# Side-chain swaps in a nanobody against human protocadherin gamma-C4

The nanobody covers a patch of strands and adjoining loops on a cadherin domain of human protocadherin gamma-C4, where nonpolar side chains lie among charged and polar ones. All structures and binding outcomes here are computational estimates, and none has been measured.

Target sequence: QIRYPVPEESQEGTFVGNVAQDFLLDTDSLSARRLQVAGEVNQRHFRVDLDSGALLIKNPIDREALCGLSASCIVPLEFVTEGPLEMYRAEVEIVDVNDHAPRF

Starting nanobody, numbered sequentially along its chain: DVQLVESGGGLVQPGGSLRLSCAASGFTSSIYAEGWFRQAPGKEREFIGSIFVESGSTFYAVSEKGRFTISRDNSKNTLYLQMNSLRPEDTAVYYCAALLRSSSTNLFDYWGQGTLVTVSS

Structure prediction before any mutation:
């Protein structure tokens, strides 16, 4: 199971990982096969660059809005290709950027 | 034994609505994703859309024009296809399919026997 760590509030365009490479997909076919993220929520935050297979941040992720106050924020991330229809799965770990509170 | 059973097909007039069900039973591994397909006479099987069971994420074929909605009742292990604004070209046998979390492939491995939908005056 592939897992991508992502800092919360990462800006638009931040590189997450190369999903085409990790799924062993031919980058020349990504556009024709419409490799994309499934689900409206995940499509709001992530997109796939069809020229390279890069998974990119589309909108910054608010860790608390997505996972509340949980110590762990791991979100399933599903991908679909057509022609033929294939389904791929990964996880994203949303890392709290404020995890370094002062120590006394 | 693993089974997918579609139901709810029948004759409906153009512009009408129909809700299809797919009951799943006998699985020894959790279902990761389920989908709806259809096949009209003399045509290739066509993907309609799918749902990922745990996340609830859906994905619809490009050809889908927003008339069909996929949902799932996980407590009943049942997949649904709500079809609205039906047209004669929607006439087909509708199939559900499943991909188990334990599968070694990324393709739907389990298929129902199908339910016939006829859209005609």
């Amino acid at each position: 199971q592939i897992r991508y760590p992502v800092p919360e509030e990462s800006q638009e365009g931040t590189f997450v990982g190369n999903v085409a490479q990790d799924f062993l997909l031919d980058t020349d076919s990504l556009s024709a096969r419409r490799l994309q993220v499934a689900g409206e929520v995940n499509q709001r935050h992530f997109r796939v660059d069809l020229d390279s297979g890069a998974l990119l941040i589309k909108n910054p992720i608010d860790r608390e809005a997505l996972c509340g106050l949980s110590a762990s924020c791991i979100v399933p991330l599903e991908f679909v290709t057509e022609g033929p229809l294939e389904m791929y799965r990964a996880e994203v770990e949303i890392v709290d950027v404020n995890d370094h509170a002062p120590r006394f | 034994d693993v089974q997918l059973v579609e139901s709810g097909g029948g004759l409906v007039q153009p512009g009408g609505s129909l809700r299809l069900s797919c009951a799943a039973s006998g699985f020894t591994s959790s279902i990761y994703a389920e989908g709806w397909f259809r096949q009209a006479p003399g045509k290739e099987r066509e993907f309609i859309g799918s749902i990922f069971v745990e996340s609830g994420s859906t994905f619809y074929a490009v050809s889908e024009k927003g008339r069909f909605t996929i949902s799932r009742d996980n407590s009943k292990n049942t997949l649904y296809l709500q079809m609205n604004s039906l047209r004669p070209e929607d006439t087909a046998v509708y199939y559900c399919a499943a991909l188990l979390r334990s599968s070694s492939t990324n393709l739907f491995d389990y298929w129902g026997q199908g339910t016939l939908v006829t859209v005609s005056s």

Initially, the binder's CDR2 lies across target Q36, A38, G39, E78 and V80, while CDR3 follows target L85 through R89. Binder framework residues F37 and F47 also meet target L85. Each mutant is made from the parent, the best design so far, and every swap is in the binder.

## S104P

S104P leaves the prediction essentially unchanged. Neither serine nor proline at this CDR3 position keeps a contact with the target, and the loop appears to tolerate the more rigid residue. The starting design remains the parent.

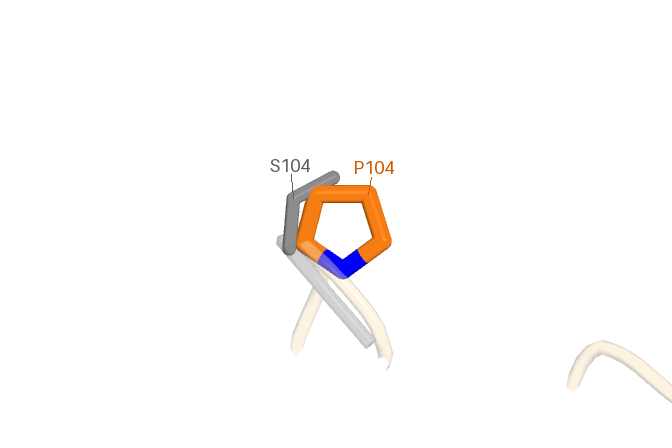
S104P has no target residue near enough to draw; close-ups show old side chains in gray, new ones in orange and target residues in blue. Only one of the repeated predictions is pictured each time, with dashes for its possible hydrogen bonds; the description keeps to bonds found in a majority of the models.

## F52V/F59S/F108V

F52V/F59S/F108V is far less likely to bind, by the model. In the parent, F52 touches target A38, E78, V80 and M87, F59 meets target Q36, V80 and E82, and F108 covers target L85 and M87. The mutant cannot be placed reliably. Removing so much nonpolar surface is a plausible cause, though no single swap can be blamed.

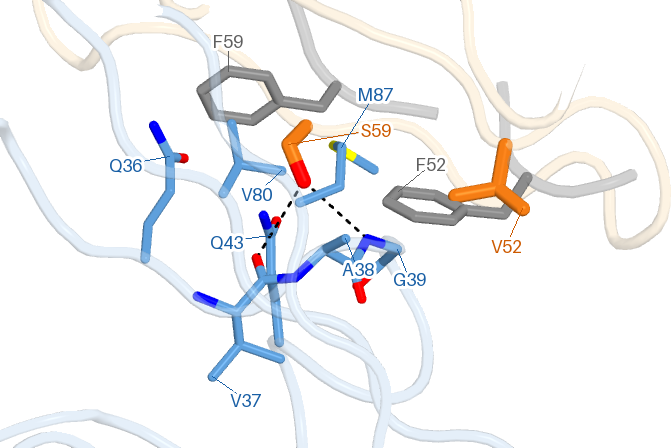
F59S and F52V with target Q36, A38, V80 and M87.

## S55N/S57E

S55N/S57E comes out behind in the prediction. Both CDR2 serines hydrogen-bond to target E78 in the parent, whereas the mutant has no dependable placement. A glutamate beside that carboxylate may be repelled, although the larger asparagine could also contribute.

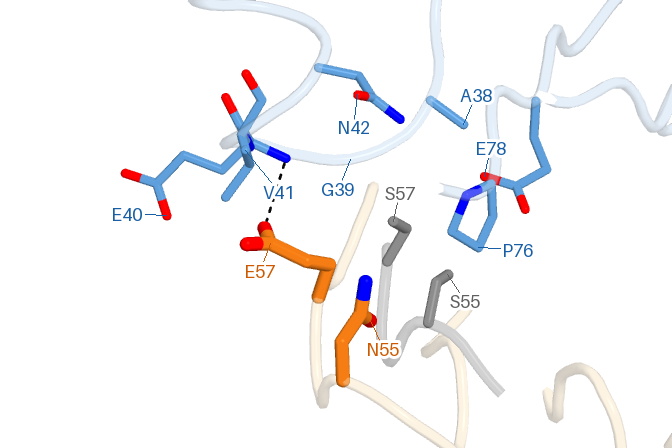
S57E and S55N with target A38, G39, P76 and E78.

## F52I/L107F

F52I/L107F brings a large predicted loss. Isoleucine replaces the flat ring lying against target A38, V80 and M87, while phenylalanine enlarges a CDR3 residue that touches target E86. The new contacts are uncertain, and either change of shape could spoil the fit.

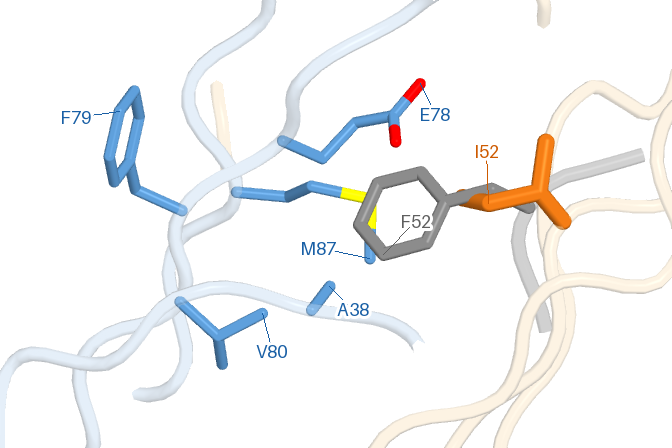
F52I with target A38, E78, V80 and M87.

## F59L/L99F

With F59L/L99F the modelled interaction gets stronger, and this mutant becomes the parent. L59 keeps target Q36 and V80 and trades E82 for A38, a reasonable partner for an aliphatic chain. In CDR3, F99 reaches target R89 as well as M87.

Binder Y32 gains a hydrogen bond to target E78 and contact with M87, while binder S55 loses its hydrogen bond and F52 and S57 lose some packing. The benefit could come from either swap or both.

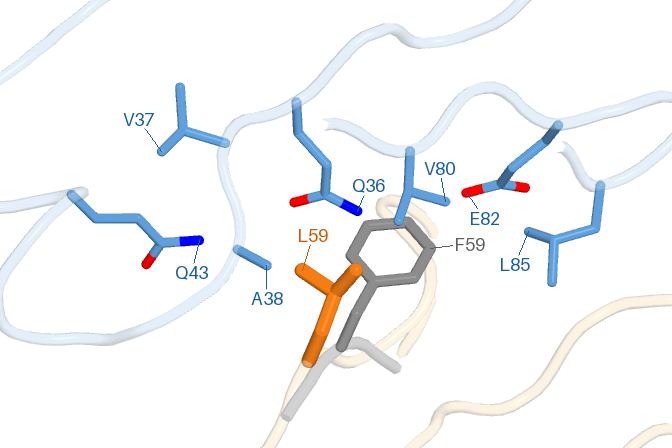
F59L with target Q36, A38, V80 and E82.

## S29F/L59W/S104P

S29F/L59W/S104P falls far behind in the prediction. Binder positions 29 and 104 stay clear of the target. W59 adds target L85 to its partners, but binder Y60 loses a backbone hydrogen bond to target Q36, and binder Y32 and F47 lose packing. The bulky indole may displace its neighbors, although its effect is not isolated.

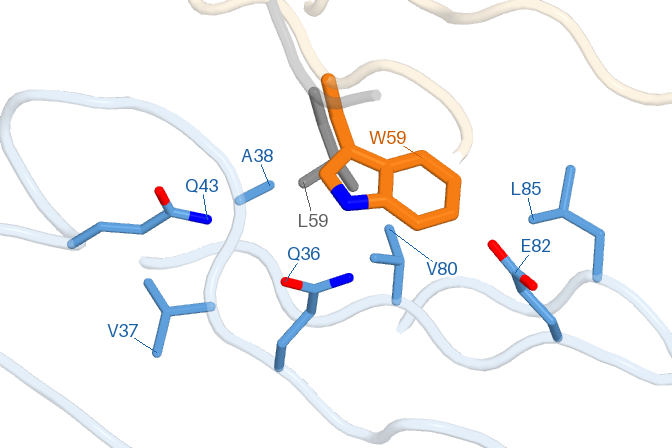
L59W with target Q36, A38, V80 and L85.

## L59I

L59I alone gives a predicted gain and is carried forward. Isoleucine touches target Q36, A38 and V80 just as leucine does, so the contacts do not explain the difference. Branching nearer the backbone may suit the local shape better.

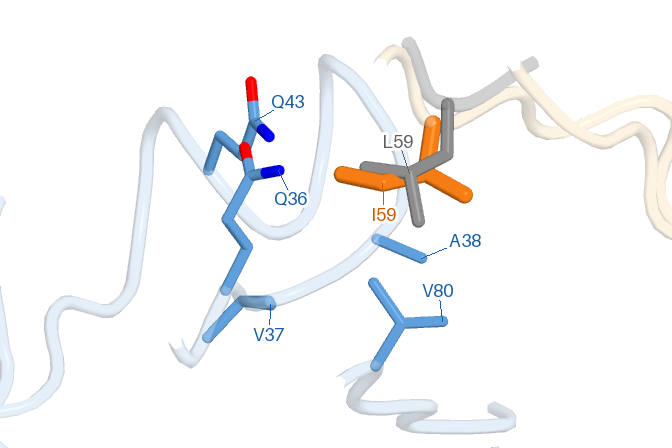
L59I with target Q36, A38 and V80.

## E54S/R101L/N106G

The modelled interaction gets much weaker with E54S/R101L/N106G. Parent E54 has no lasting contact, but R101 makes a backbone hydrogen bond to target R89, and N106 lies along target E86, M87 and Y88, pairing backbones with M87. The mutant's placement is unresolved. Glycine's flexibility and missing side chain may loosen CDR3, as may the arginine swap.

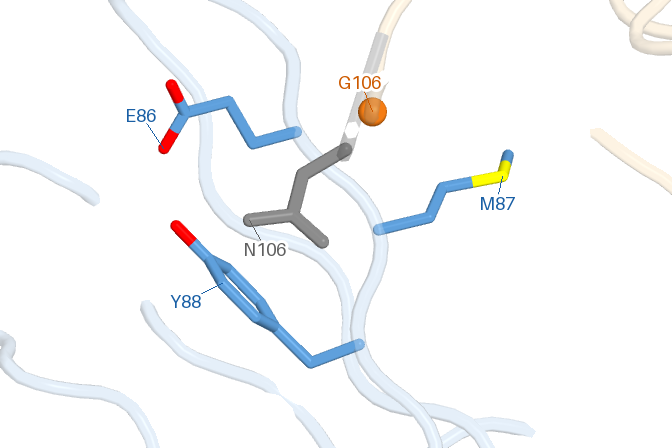
N106G with target E86, M87 and Y88.

## S57N/F99K/S104P

S57N/F99K/S104P comes out ahead in the prediction, and all three swaps enter the parent. Where S57 only grazes target G39, N57 rests against target A38, G39 and E78 and hydrogen-bonds to E78, probably helped by the amide's longer reach. K99 keeps target M87 but gives up R89, and P104 stays off the interface.

Binder S55 regains its bond to target E78, and binder F52 returns to target V80. The gain comes despite binder Y32 leaving target E78 and M87, and binder R101 sitting near the similarly charged target R89. N57 is a plausible contributor, but it is not tested alone.

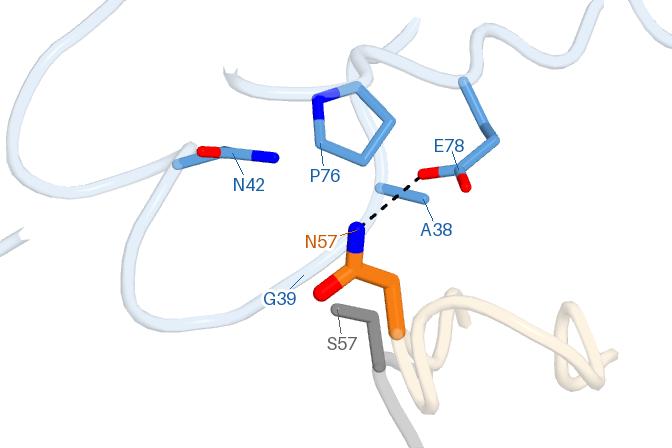
S57N with target A38, G39 and E78.

## F52R

F52R makes binding far less likely, by the model. The parent's ring sits among target A38, E78, V80 and M87, and no reliable complex emerges with arginine. Despite the nearby acid, this largely nonpolar site seems ill suited to a flexible, charged side chain.

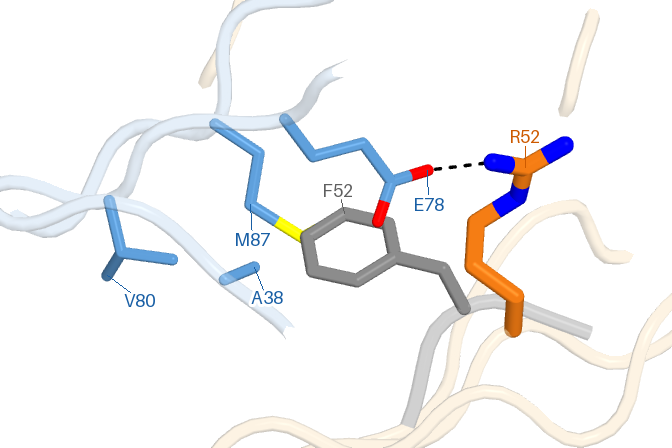
F52R with target A38, E78, V80 and M87.

## F52Y/F108Y

A large predicted loss follows F52Y/F108Y. Both parent rings touch target M87, and F108 also covers target L85. The mutant's contacts cannot be assigned, but each swap adds a hydroxyl that could be costly to bury against nonpolar residues.

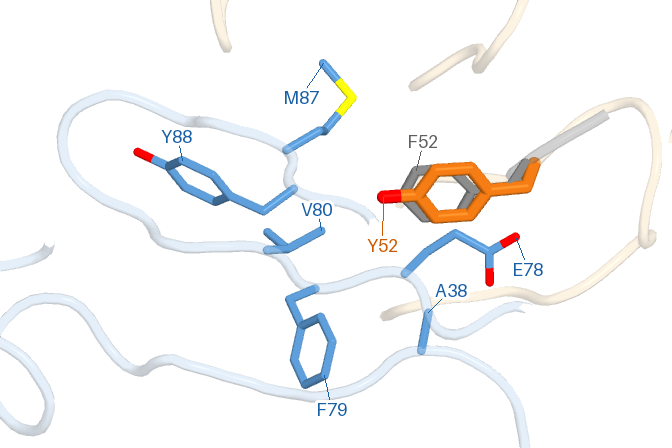
F52Y, with the mutant laid onto the parent's pose, beside target A38, E78, V80 and M87.

## F52Y

F52Y by itself also ends far behind in the prediction, again without a trustworthy placement. An added hydroxyl here is therefore enough for a large loss, which suggests a close fit against target A38, V80 and M87. The separate effect of F108Y remains unknown.

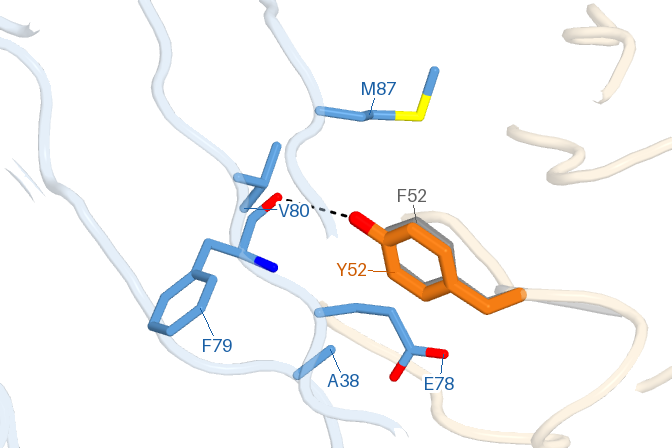
F52Y with target A38, E78, F79, V80 and M87.

## K99F/L107Y

K99F/L107Y weakens the modelled interaction. Binder position 99 touches target M87 either way. Y107 settles on target L85, whereas leucine only brushes target P84 through M87. However, binder N106 loses target Y88 and binder F47 loses target E82, so the added rings may disturb neighboring packing.

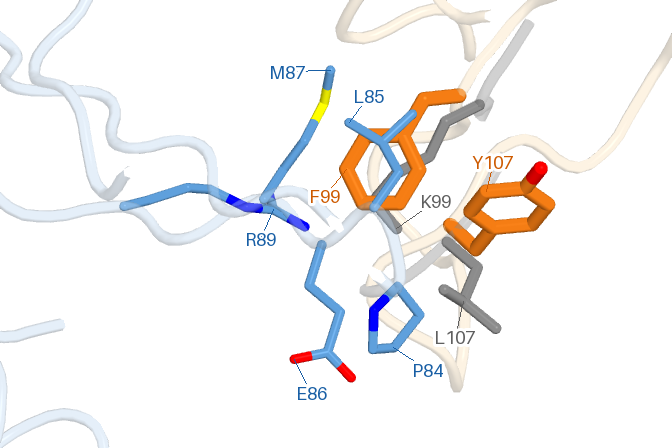
L107Y and K99F with target P84, L85, E86, M87 and R89.

## I59F/K99L

I59F/K99L, which restores two starting residues, is less likely to bind, by the model. F59 loses target A38, while L99 retains target M87. Binder F37, F47 and Y60 lose their links to target L85, E82 and Q36, respectively, perhaps because the ring shifts the adjacent framework.

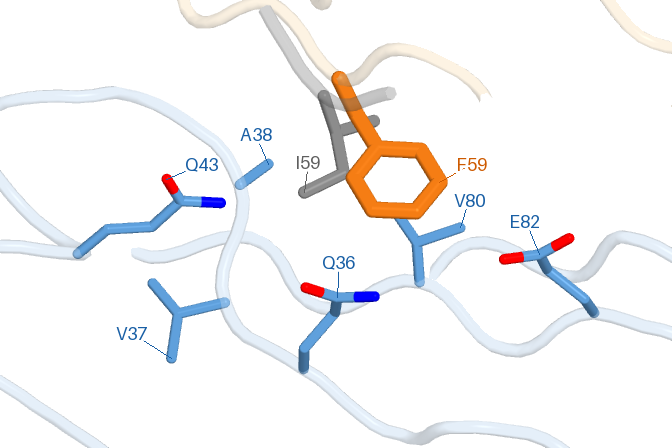
I59F with target Q36, A38, V80 and E82.

## S29F/N57S/I59F

For S29F/N57S/I59F the predicted loss is large. F29 makes no lasting contact. S57 keeps target A38 but lacks asparagine's hydrogen bond to target E78, and F59 exchanges target A38 for E82. The same framework links disappear as in the preceding mutant, and both CDR2 swaps may contribute.

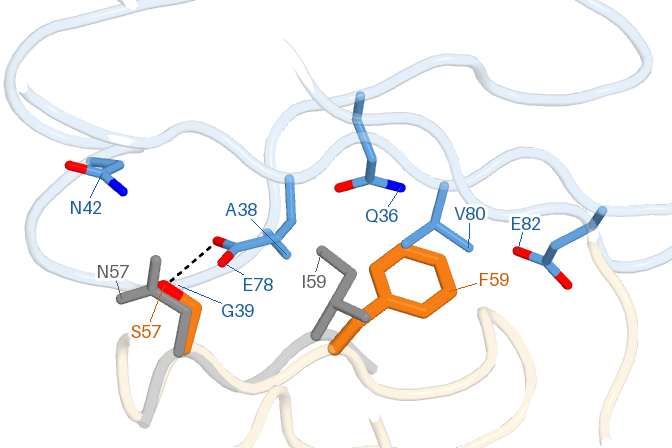
I59F and N57S with target Q36, A38, E78, V80 and E82.

## T58Y

T58Y is about level with the parent in the prediction and is not kept. Either residue hydrogen-bonds to target G39 from backbone to backbone, which probably explains why the side chain matters little.

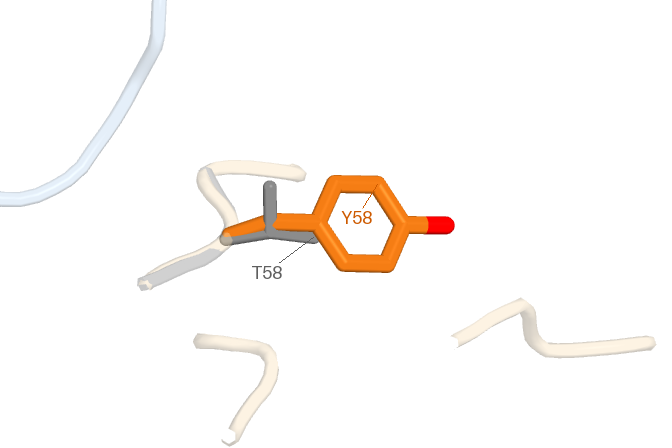
T58Y, with no target residue near enough to draw.

## I59M

With I59M the modelled interaction gets much weaker. Methionine still touches target Q36, A38 and V80, but Q36 loses its backbone hydrogen bond with binder Y60 and its packing with binder V62. A longer, unbranched chain may seat this segment less well than isoleucine does.

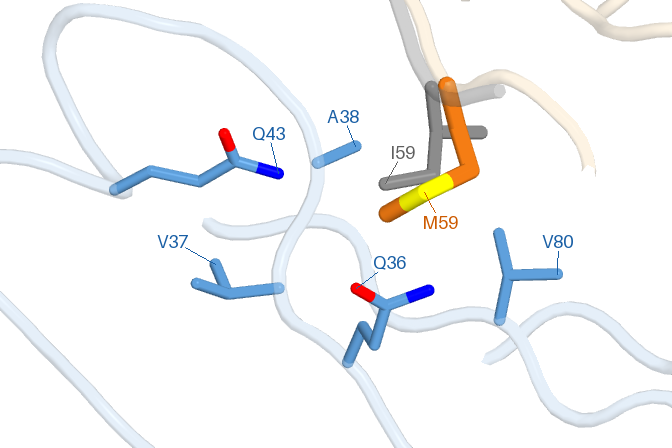
I59M with target Q36, A38 and V80.

## S55K

S55K produces a large predicted loss. It removes the hydroxyl that bonds to target E78, and the mutant cannot be positioned with confidence. Although lysine offers a complementary charge, it may be too long for this spot.

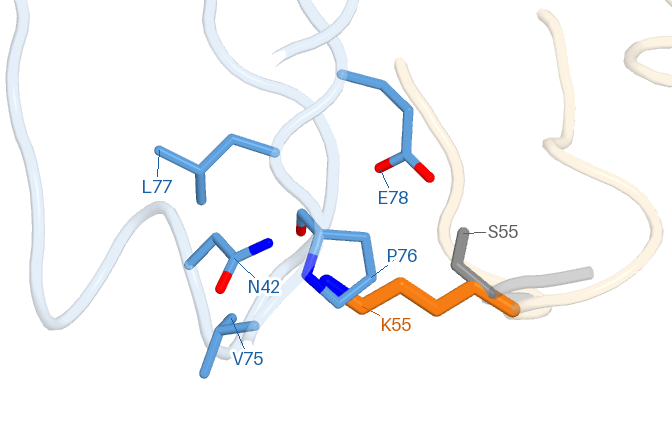
S55K, with the mutant laid onto the parent's pose, beside target N42, P76 and E78.

## S55E/K99T/N106G

S55E/K99T/N106G trails far behind in the prediction. E55 touches target P76 instead of bonding to target E78, consistent with repulsion between acids. T99 keeps target M87, which binder A33 now also meets. G106 barely reaches that methionine, losing the backbone pairing and the packing on target E86 and Y88. The losses at binder positions 55 and 106 are both plausible causes.

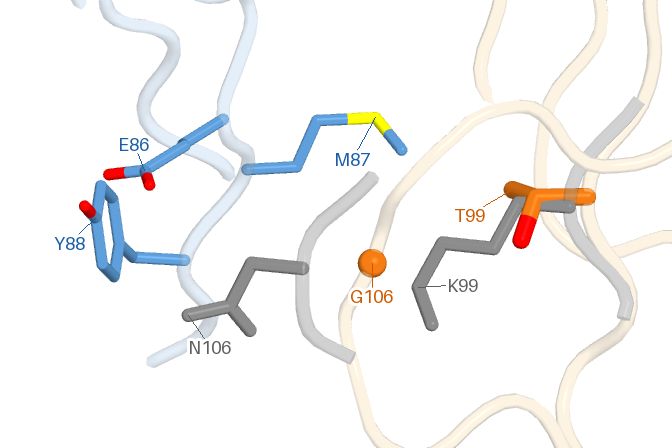
N106G and K99T with target E86, M87 and Y88.

## S57N/F59I/L99K/S104P and the target's preferences

The best design carries S57N/F59I/L99K/S104P relative to the start. By the model it is far more likely to bind than the starting nanobody, and its interface is predicted with confidence.

Final sequence: DVQLVESGGGLVQPGGSLRLSCAASGFTSSIYAEGWFRQAPGKEREFIGSIFVESGNTIYAVSEKGRFTISRDNSKNTLYLQMNSLRPEDTAVYYCAAKLRSSPTNLFDYWGQGTLVTVSS

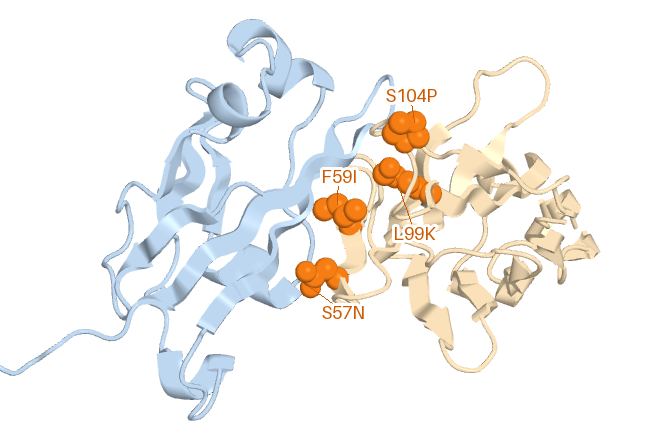
The whole final complex, with the target pale blue, the binder pale orange and side chains that differ from the start as orange spheres.

The predictions favor closely fitted nonpolar side chains over target A38, V80, L85 and M87. Binder position 52 wants phenylalanine, with even tyrosine failing as a substitute, and position 59 wants a branched aliphatic residue, preferably isoleucine. Binder F37, F47 and F108 cover target L85, and binder N106 pairs with the backbone of target M87, though none is tested alone.

Beside target E78, the favored arrangement is compact, neutral hydrogen-bond donors, serine at binder position 55 and asparagine at 57. Lysine at 99 belongs to the best combination without a separately shown benefit, while T58Y and S104P are each about neutral.

The predictions argue against replacing binder F52, against methionine or aromatic rings at 59, and against lysine at 55. Acids at 55 or 57 and glycine at 106 also look unfavorable, although the evidence for these, as for the rings at 59, comes only from combined swaps.